The starting design is a nanobody (VHH) that sits across a helical face and a neighbouring strand region of excinuclease ABC subunit B from Rhodobacterales, whose sequence here may be just one domain.

Target: MRLFALLCLLTLAACATPRQACERNAMYDLMLLDRLVLETEQTLARGYALEREPYRRTSLEMCYGRGFGDDGSGLGFVWCNRPDIGFRERPVAVDLRAERQKLADLRAKRREVARDAARAMAACRARYPEG

Starting nanobody: QVQLVESGGGLVQAGDSLTLSCAASGRTRIIYIIGWFRQHPGKEREFVASIERIGPNTYYADSVKGRFTISRDDVKNMVYLQMNSLKPEDTAVYYCAASISDSGGRYPEFYDYWGQGTQVTVSS

Predicted complex (target, then binder):
């Protein structure tokens, strides 16, 4: 009983605890807003935006298949070509006045979301007090 | 996590106007951009218009500039596509889509959530 309980605790330390999962979810929206604020600040600093453009590519991958061996009954891995989507960045023009307004709006929204995140964090700690 | 429901499609005549609506629900606070795409029979989805969730930026495909206007209502979590001067070439299924990515908004590969689509048919 005690040894099994210790093993469960050790395996939970390798995975997020319920409290840590709750807190991570509570902070998710704020962390996304921080990334958007940063990207908008960088766009204003360089004077242009970066657009990610998808392109079709073929990637070489290990694939699992049948028919290996002399009688065709073996299982194994082969190299195969898979269609895939790659990305490249390119500069694009941006309306800098609109982008400055966007930054102001993002910062105002961030203050609201930060208050909500603080309340959600407090709720997580009340729900899962052992941390 | 985000649900999108389109409405407002139908059959109209060339030259008519039509307004499509997209209702967003669920975790909408951090959506980066909402866009409209359309799919003609037998073709891939193509970009129509998009609007950033926060700030004044909007984007249009060249084929609809000056005829279509995208707008949003942040209180209702609604996005609208006003389609004026409709042409038979505008006949398609129209999809609302949302992205949490900060990538450019014209490529369907960057959109994470999709509505079921609404049919728009423009007769001659």
């Amino acid at each position: 009983m005690r040894l099994f309980a210790l093993l469960c605790l050790l395996t939970l330390a390798a995975c997020a605890t319920p409290r840590q999962a709750c807190e991570r979810n509570a902070m998710y929206d704020l962390m996304l807003l921080d990334r958007l604020v940063l990207e908008t600040e960088q766009t204003l600093a360089r004077g242009y935006a970066l657009e990610r453009e998808p392109y079709r590519r073929t990637s070489l991958e290990m694939c699992y298949g049948r028919g290996f061996g002399d009688d065709g009954s073996g299982l194994g891995f082969v190299w195969c070509n898979r269609p895939d989507i790659g990305f490249r960045e390119r500069p694009v023009a941006v309306d800098l006045r609109a982008e400055r307004q966007k930054l102001a709006d993002l910062r105002a929204k961030r203050r609201e979301v930060a208050r909500d995140a603080a309340r959600a964090m407090a709720a997580c700690r009340a729900r899962y007090p052992e941390g | 996590q985000v649900q999108l429901v389109e409405s407002g499609g139908g059959l109209v005549q060339a030259g008519d106007s039509l307004t499509l609506s997209c209702a967003a629900s669920g975790r909408t606070r951090i959506i980066y951009i909402i866009g409209w795409f359309r799919q003609h029979p037998g073709k891939e989805r193509e970009f129509v218009a998009s609007i950033e969730r926060i700030g004044p930026n909007t984007y249009y495909a060249d084929s609809v500039k000056g005829r279509f206007t995208i707008s949003r209502d942040d209180v209702k979590n609604m996005v609208y596509l006003q389609m004026n001067s409709l042409k038979p070439e505008d006949t398609a299924v129209y999809y609302c889509a949302a992205s949490i990515s900060d990538s450019g908004g014209r490529y369907p590969e960057f959109y994470d959530y999709w509505g079921q689509g609404t049919q728009v048919t423009v007769s001659s």

Numbering runs sequentially along each chain, not by an antibody scheme. CDR1 lies against the target's helical Tyr28, Asp29, Leu32 and Leu36, CDR2 against the helix spanning Ala98 to Lys109, and CDR3 over strand residues Glu51 to Pro54 and Phe87. All structures and binding effects here are computed, not measured in a laboratory.

Each step modifies the parent sequence, the best design so far. Replaced residues are always the binder's, and the partners they touch are the target's.

## Step 1: Gly55 and Pro56

In CDR2, tyrosine goes in place of Gly55, which grazes Lys102 and Asp105, and asparagine in place of Pro56, which rests on Ala98, Gln101 and Lys102. For this pair, predicted binding is lower. Tyr55 packs along the helix and hydrogen-bonds to Asp105, but Asn56 finds no steady partner, the pose shifts, and CDR1 loses salt bridges. The glycine-proline pair may set the loop's shape.

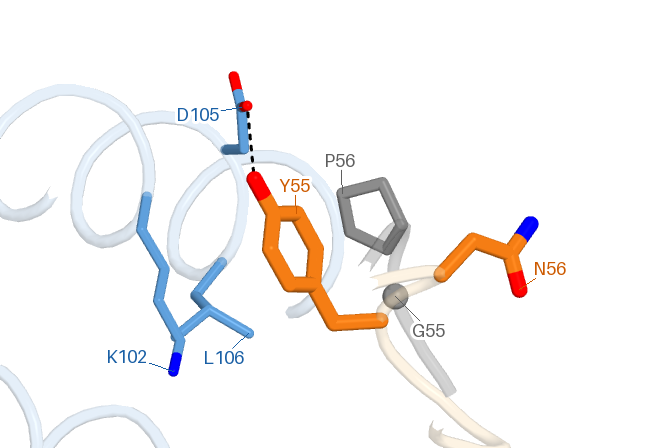
Tyrosine in place of Gly55 and asparagine in place of Pro56 near target Lys102, Asp105 and Leu106, with old side chains gray, new ones orange and target residues blue. In every panel, a dashed line is a polar contact in that particular model; the text goes by what most predictions agree on, which may be fewer bonds.

## Step 2: Pro56 and Tyr107

Aspartate goes in place of the helix-facing Pro56, and serine in place of CDR3's Tyr107, which covers Glu51, Glu53 and Pro54 and hydrogen-bonds to Glu51. Per the model, this probably lowers affinity sharply. No reliable pose emerges, perhaps because two separate patches lose a packing ring at once.

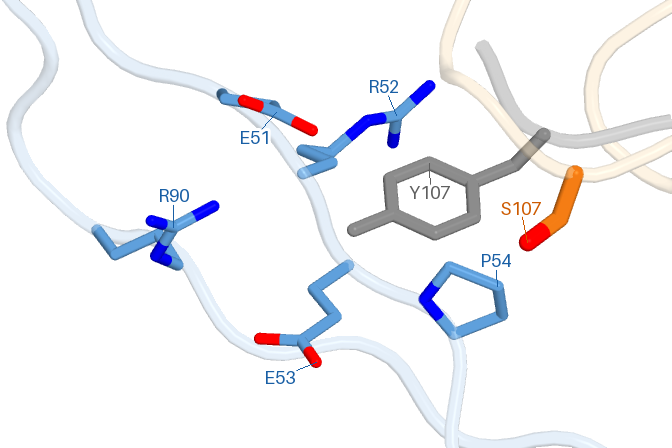
Serine in place of Tyr107, overlaid on the parent's pose beside target Glu51 to Pro54.

## Step 3: Ser103, Tyr107 and Phe110

CDR3 takes phenylalanine in place of Ser103, a hydrogen-bond partner of Arg52, proline in place of Tyr107 on the strand, and aspartate in place of Phe110, which lies on Arg52, Pro54 and Phe87. The way I see it, this is a large predicted loss for binding. The binder cannot be placed confidently; stripping both aromatics from the strands is a plausible cause.

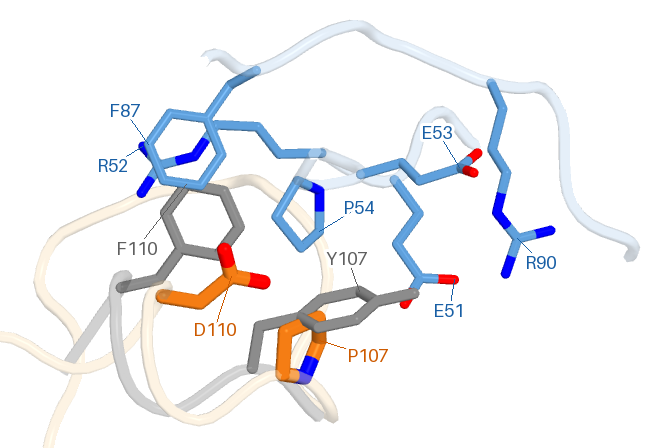
Proline in place of Tyr107 and aspartate in place of Phe110, with target Glu51 to Pro54 and Phe87.

## Step 4: Tyr32, Tyr107 and Phe110

Glutamate goes in place of CDR1's Tyr32, which touches Leu36, with threonine in place of Tyr107 and methionine in place of Phe110, the two rings on the strands. Computed binding is much lower. Glu32 keeps Leu36 and adds a salt bridge to Arg35, but Thr107 reaches only Pro54, while Met110 lets go of that proline. The thinner strand coverage probably outweighs the new charge pair.

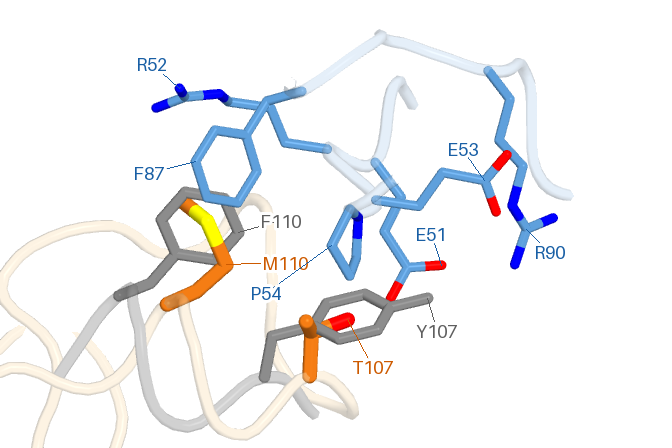
Threonine in place of Tyr107 and methionine in place of Phe110, with target Glu51 to Pro54 and Phe87.

## Step 5: Arg29, Ile33 and Gly105

Serine goes in place of CDR1's Arg29, which pairs with Asp116. Alanine in place of Ile33 and serine in place of Gly105 alter positions with no steady partner. Per the model, the trio probably boosts affinity, and it becomes the parent sequence.

Ser29 hydrogen-bonds to the target's Asp29, while Ala33 and Ser105 stay off the target. The binder's Ile30 gains Tyr28, its Phe110 gains Glu53, and its Asp102 trades a like-charge approach to Glu39 for a salt bridge with Arg52. A short polar residue may let CDR1 settle closer, though the credit cannot be divided.

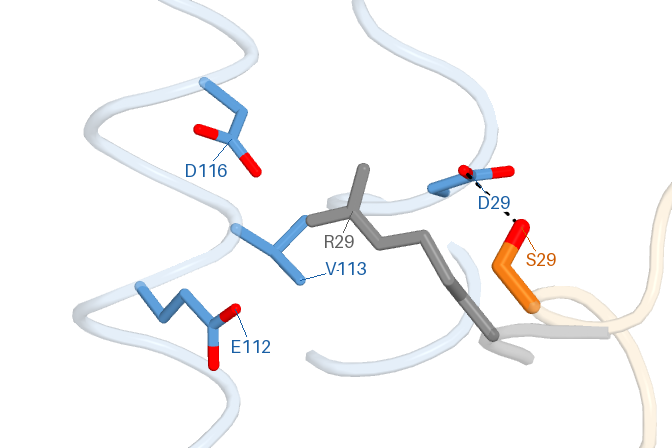
Serine in place of Arg29, with target Asp29, Glu112, Val113 and Asp116.

## Step 6: Glu52 and Phe110

Aspartate goes in place of CDR2's Glu52, which packs and forms a salt bridge with Lys102, and leucine in place of Phe110 on the strands. I read this as a predicted loss for binding. Asp52 keeps the charge pair without the packing, and Leu110 holds Arg52 and Phe87 but misses Glu53 and Pro54. Both seem to preserve the chemistry while falling short in reach.

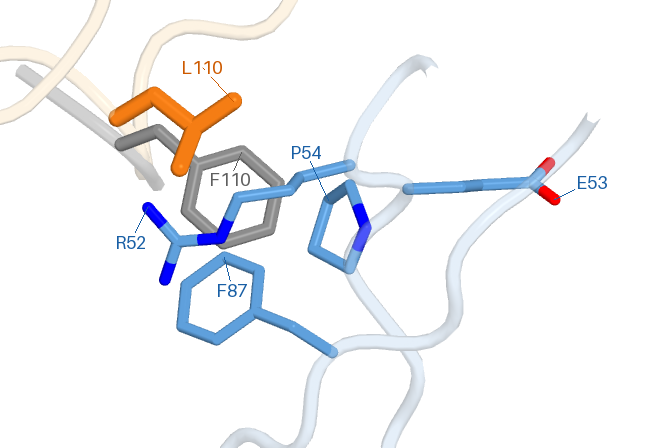
Leucine in place of Phe110, with target Arg52, Glu53, Pro54 and Phe87.

## Step 7: Gly55, Pro56 and Asp102

Histidine goes in place of Gly55 and glutamate in place of Pro56, both facing the Lys102 helix, with tryptophan in place of CDR3's Asp102, the partner of Arg52. For these replacements, predicted binding is far lower. No dependable pose appears, so I can only suspect a distorted CDR2 or crowding by the tryptophan.

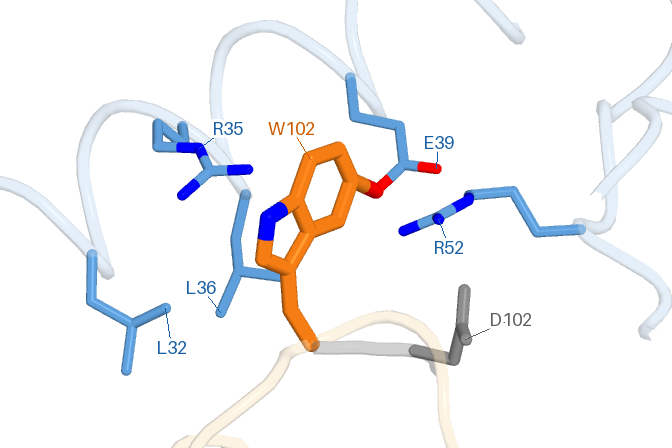
Tryptophan in place of Asp102, with target Leu32, Arg35, Leu36, Glu39 and Arg52.

## Step 8: Arg27, Ile30 and Ser101

CDR1 takes glutamate in place of Arg27, which lies on Tyr28 and pairs with Asp29, and valine in place of Ile30, which touches Tyr28 and Leu32. Alanine goes in place of Ser101, which hydrogen-bonds to Arg52. Per the model, affinity probably falls. Glu27 has no steady partner, as might be expected of an acid near Asp29, and Val30 keeps only Tyr28. Ala101's backbone hydrogen bond to Arg35 apparently cannot compensate.

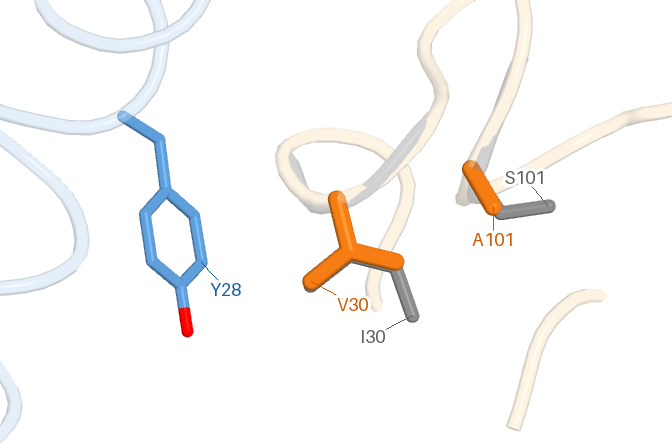
Valine in place of Ile30 and alanine in place of Ser101, with target Tyr28 and the parent overlaid on the new pose.

## Step 9: Asn57, Ser101 and Tyr107

Phenylalanine goes in place of Asn57 and arginine in place of Ser101, which hydrogen-bond to Glu99 and Arg52 respectively, with asparagine in place of the strand-covering Tyr107. To my eye, this is a heavy predicted loss for binding. There is no trustworthy pose to inspect, but losing the ring and introducing a positive charge near the target's Arg52 could both hurt.

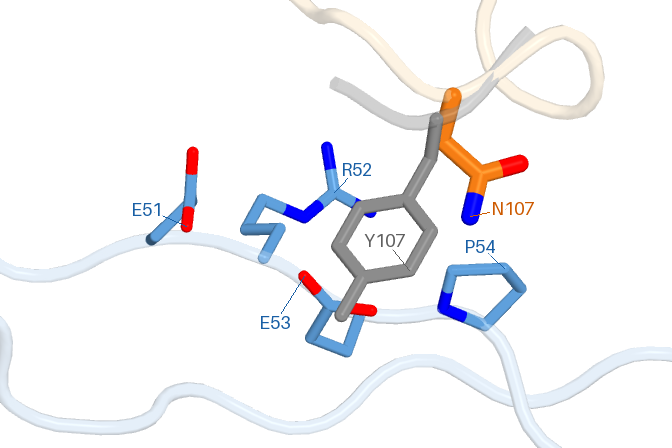
Asparagine in place of Tyr107, with target Glu51 to Pro54.

## Step 10: Glu52 and Ile100

Leucine goes in place of Glu52, the salt-bridge partner of Lys102, and arginine in place of CDR3's Ile100, which has no steady contact. For this pair, predicted binding is higher, and it becomes the parent sequence.

Leu52 only brushes Lys102, but Arg100 hydrogen-bonds to Tyr28 and packs on Leu32, a natural job for a long aliphatic stem with a polar tip. The binder's Tyr32 gains Leu33, and its Asp102 now touches Leu36 and pairs with Lys102, though close to Glu39. Better helix coverage probably outweighs the hydrogen bonds lost from binder Asn57 and Ser101.

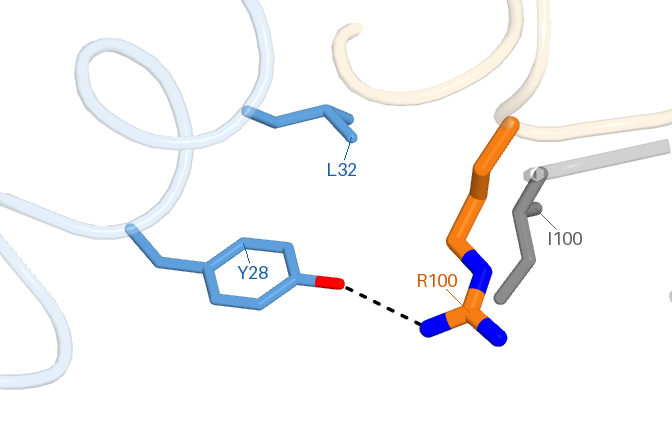
Arginine in place of Ile100, with target Tyr28 and Leu32.

## Step 11: Arg100 and Phe110

Isoleucine goes in place of Arg100, which holds Tyr28 and Leu32, and leucine in place of Phe110, which covers Arg52, Pro54 and Phe87. Per the model, this probably cuts affinity steeply. Ile100 finds no steady partner, Leu110 misses Pro54, and the pose shifts, breaking CDR1's bonds to Asp29. Two anchors seem to weaken together.

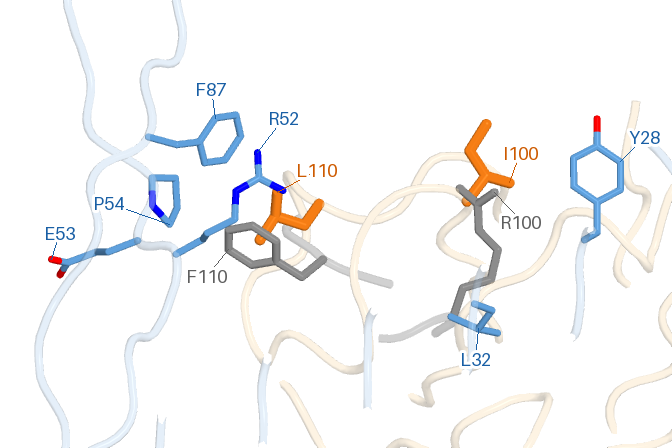
Isoleucine in place of Arg100 and leucine in place of Phe110, with target Tyr28, Leu32, Arg52 to Pro54 and Phe87.

## Step 12: Arg100 and Pro108

Isoleucine in place of Arg100, the partner of Tyr28 and Leu32, now comes with alanine in place of Pro108, which has no steady contact. I take this as a large predicted loss for binding. Neither new residue engages, and the binder shifts so that CDR2 meets Asp29 instead of CDR1. Arg100 may hold the register, although Pro108 could also matter by stiffening CDR3.

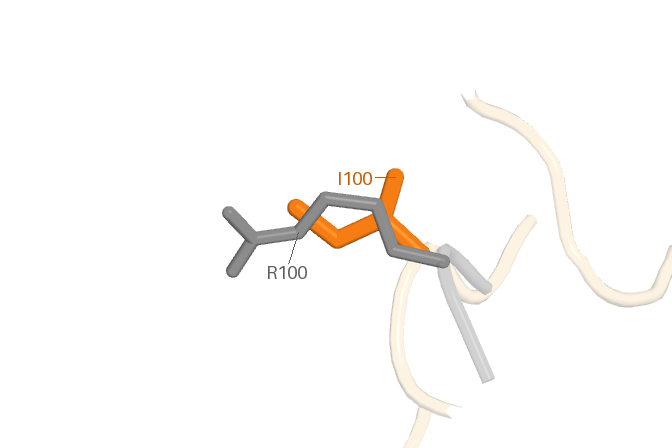
Isoleucine in place of Arg100, with the parent overlaid on the new pose.

## Step 13: Leu52 and Phe110

Aspartate goes in place of Leu52, which skims Lys102, and leucine in place of Phe110 on the strands. Here, computed binding is much lower, with no convincing pose. The same two residues kept a pose in step 6, so their cost seems to depend on the surrounding sequence; the contacts do not show why.

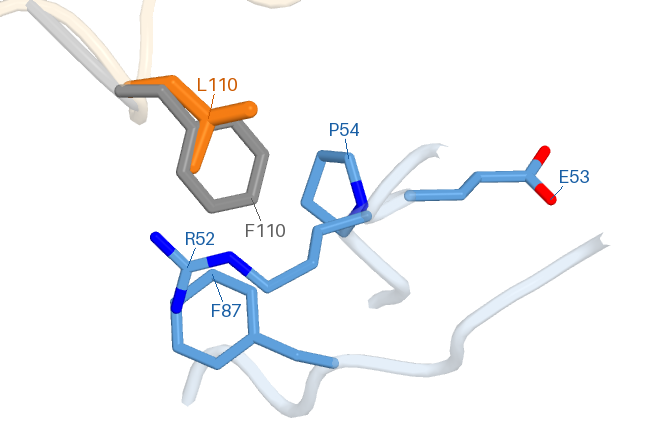
Leucine in place of Phe110, overlaid on the parent's pose beside target Arg52 to Pro54 and Phe87.

## Step 14: Ser29 and Pro56

Arginine goes in place of Ser29, which hydrogen-bonds to Asp29, and leucine in place of Pro56 on Ala98, Gln101 and Lys102. Per the model, affinity probably drops a long way. In a shifted pose, Arg29 lies on Tyr28, Leu56 moves to Asp105, and the binder's Ile30 loses both its partners. Either larger side chain could be dislodging the loops.

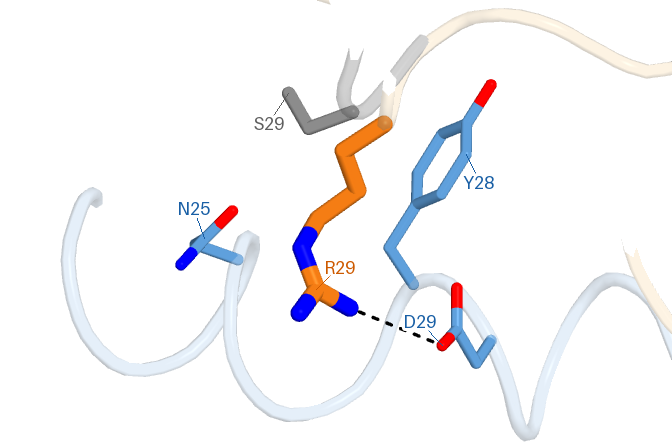
Arginine in place of Ser29, with target Asn25, Tyr28 and Asp29 and the parent overlaid on the new pose.

## Step 15: Pro56 and Asp102

Alanine goes in place of the helix-packing Pro56, and glycine in place of Asp102, which touches Leu36 and pairs with Lys102 near Glu39. As I see it, this is a severe predicted loss for binding. The pose is left unresolved, perhaps because both replacements remove contact and make their loops more flexible.

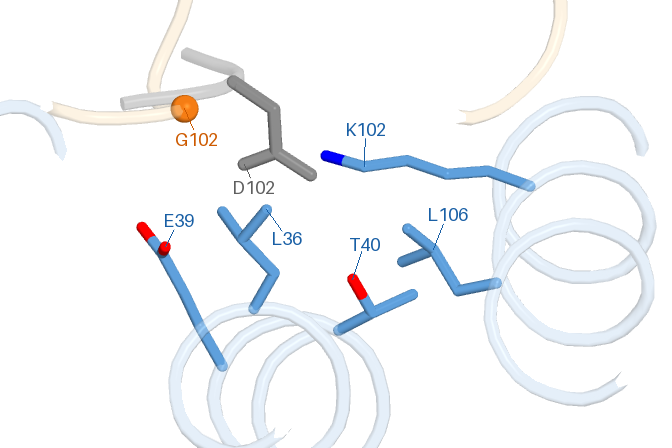
Glycine in place of Asp102, with target Leu36, Glu39, Thr40, Lys102 and Leu106.

## Step 16: Arg100, Asp102 and Phe110

Isoleucine in place of Arg100, on Tyr28 and Leu32, and leucine in place of Phe110, on the strands, are joined by alanine in place of Asp102, which sits between Lys102 and Glu39. For this trio, predicted binding is lower. Ile100 only grazes Arg35, Leu110 again misses Pro54, and Ala102 packs on Glu39. The loss is milder than in step 11, which differs only at position 102, so alanine helps in this background, probably by relieving repulsion from Glu39.

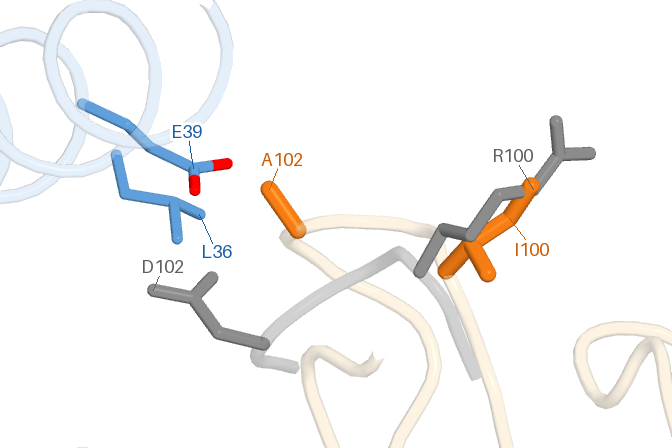
Alanine in place of Asp102 and isoleucine in place of Arg100, with target Leu36 and Glu39 and the parent overlaid on the new pose.

## Step 17: Asn57, Tyr107 and Glu109

Tryptophan goes in place of Asn57, now only lightly against Ala98, Glu99 and Lys102. Glutamine in place of Tyr107 and tryptophan in place of Glu109 alter two residues resting on Pro54. Per the model, this probably lowers affinity greatly. No credible pose forms; added bulk elsewhere apparently cannot stand in for the tyrosine, and may itself clash.

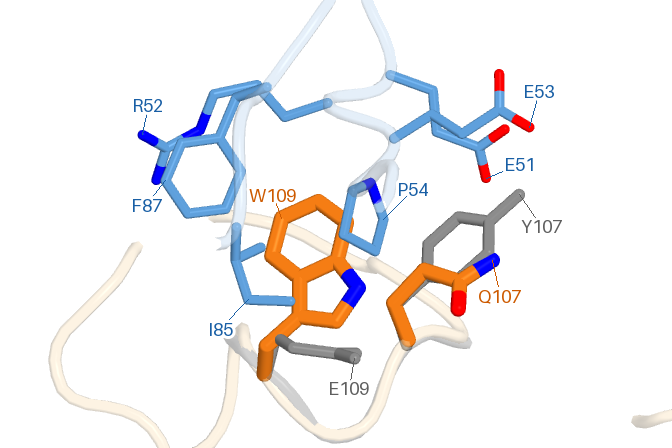
Glutamine in place of Tyr107 and tryptophan in place of Glu109, overlaid on the parent's pose beside target Glu51 to Pro54 and Phe87.

## Step 18: Arg27, Tyr107 and Phe110

Tryptophan goes in place of Arg27, which bonds to Asn25 and Asp29. On the strands, tryptophan goes in place of Tyr107 and valine in place of Phe110. My reading is a predicted loss for binding. Trp107 keeps the tyrosine's packing and hydrogen-bonds to Glu51, but Trp27 has no steady partner, Val110 scarcely reaches Arg52 and Phe87, and the binder's Arg100 loses its hold. The cost probably lies outside position 107.

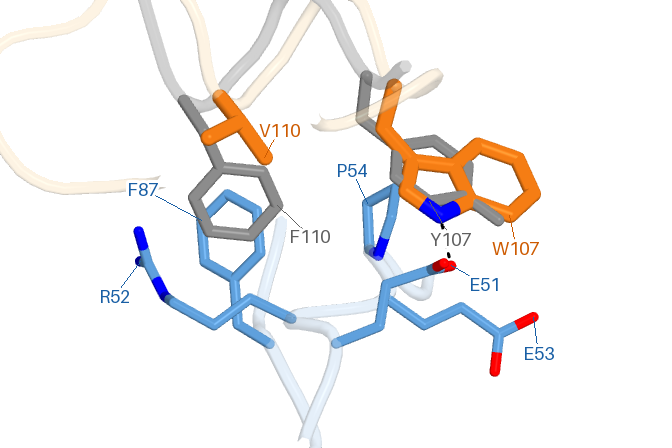
Tryptophan in place of Tyr107 and valine in place of Phe110, with target Glu51 to Pro54 and Phe87.

## What this target wants

The best design is the parent sequence from step 10, carrying Ser29, Ala33, Leu52, Arg100 and Ser105. Its interface is confidently modelled, and its predicted binding is far better than the starting design's.

Final nanobody: QVQLVESGGGLVQAGDSLTLSCAASGRTSIIYAIGWFRQHPGKEREFVASILRIGPNTYYADSVKGRFTISRDDVKNMVYLQMNSLKPEDTAVYYCAASRSDSGSRYPEFYDYWGQGTQVTVSS

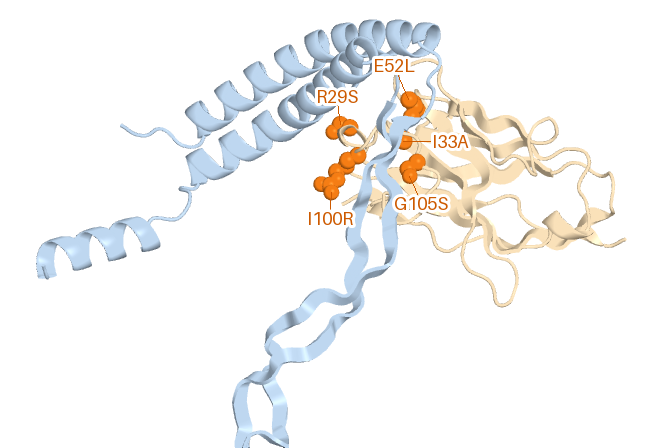
The whole final complex, target pale blue and binder pale orange, with side chains that differ from the start as orange spheres.

Because replacements come in groups, these preferences are inferences. Around the target's Asp29, the predictions favor a positive charge at binder position 27 and a small hydrogen-bonding residue at 29. The target's Tyr28, Leu32, Leu33 and Leu36 suit hydrophobic packing from binder Ile30 and Tyr32, together with the long reach of Arg100. On the target's Ala98 to Lys109 helix, the favored CDR2 keeps Ile54 for packing and the compact Gly55 and Pro56.

On the strands, the predictions favor broad aromatic side chains: binder Tyr107, or possibly tryptophan, over Glu51, Glu53 and Pro54, and binder Phe110 across Arg52, Pro54 and Phe87, with binder Arg106 pairing with Glu51. They disfavor shrinking either ring, replacing the binder's Pro56, reverting its Arg100, or trading packing for an isolated salt bridge. Two like-charge approaches remain as possible room for improvement: binder Asp102 near target Glu39, and binder Arg53 near target Lys109.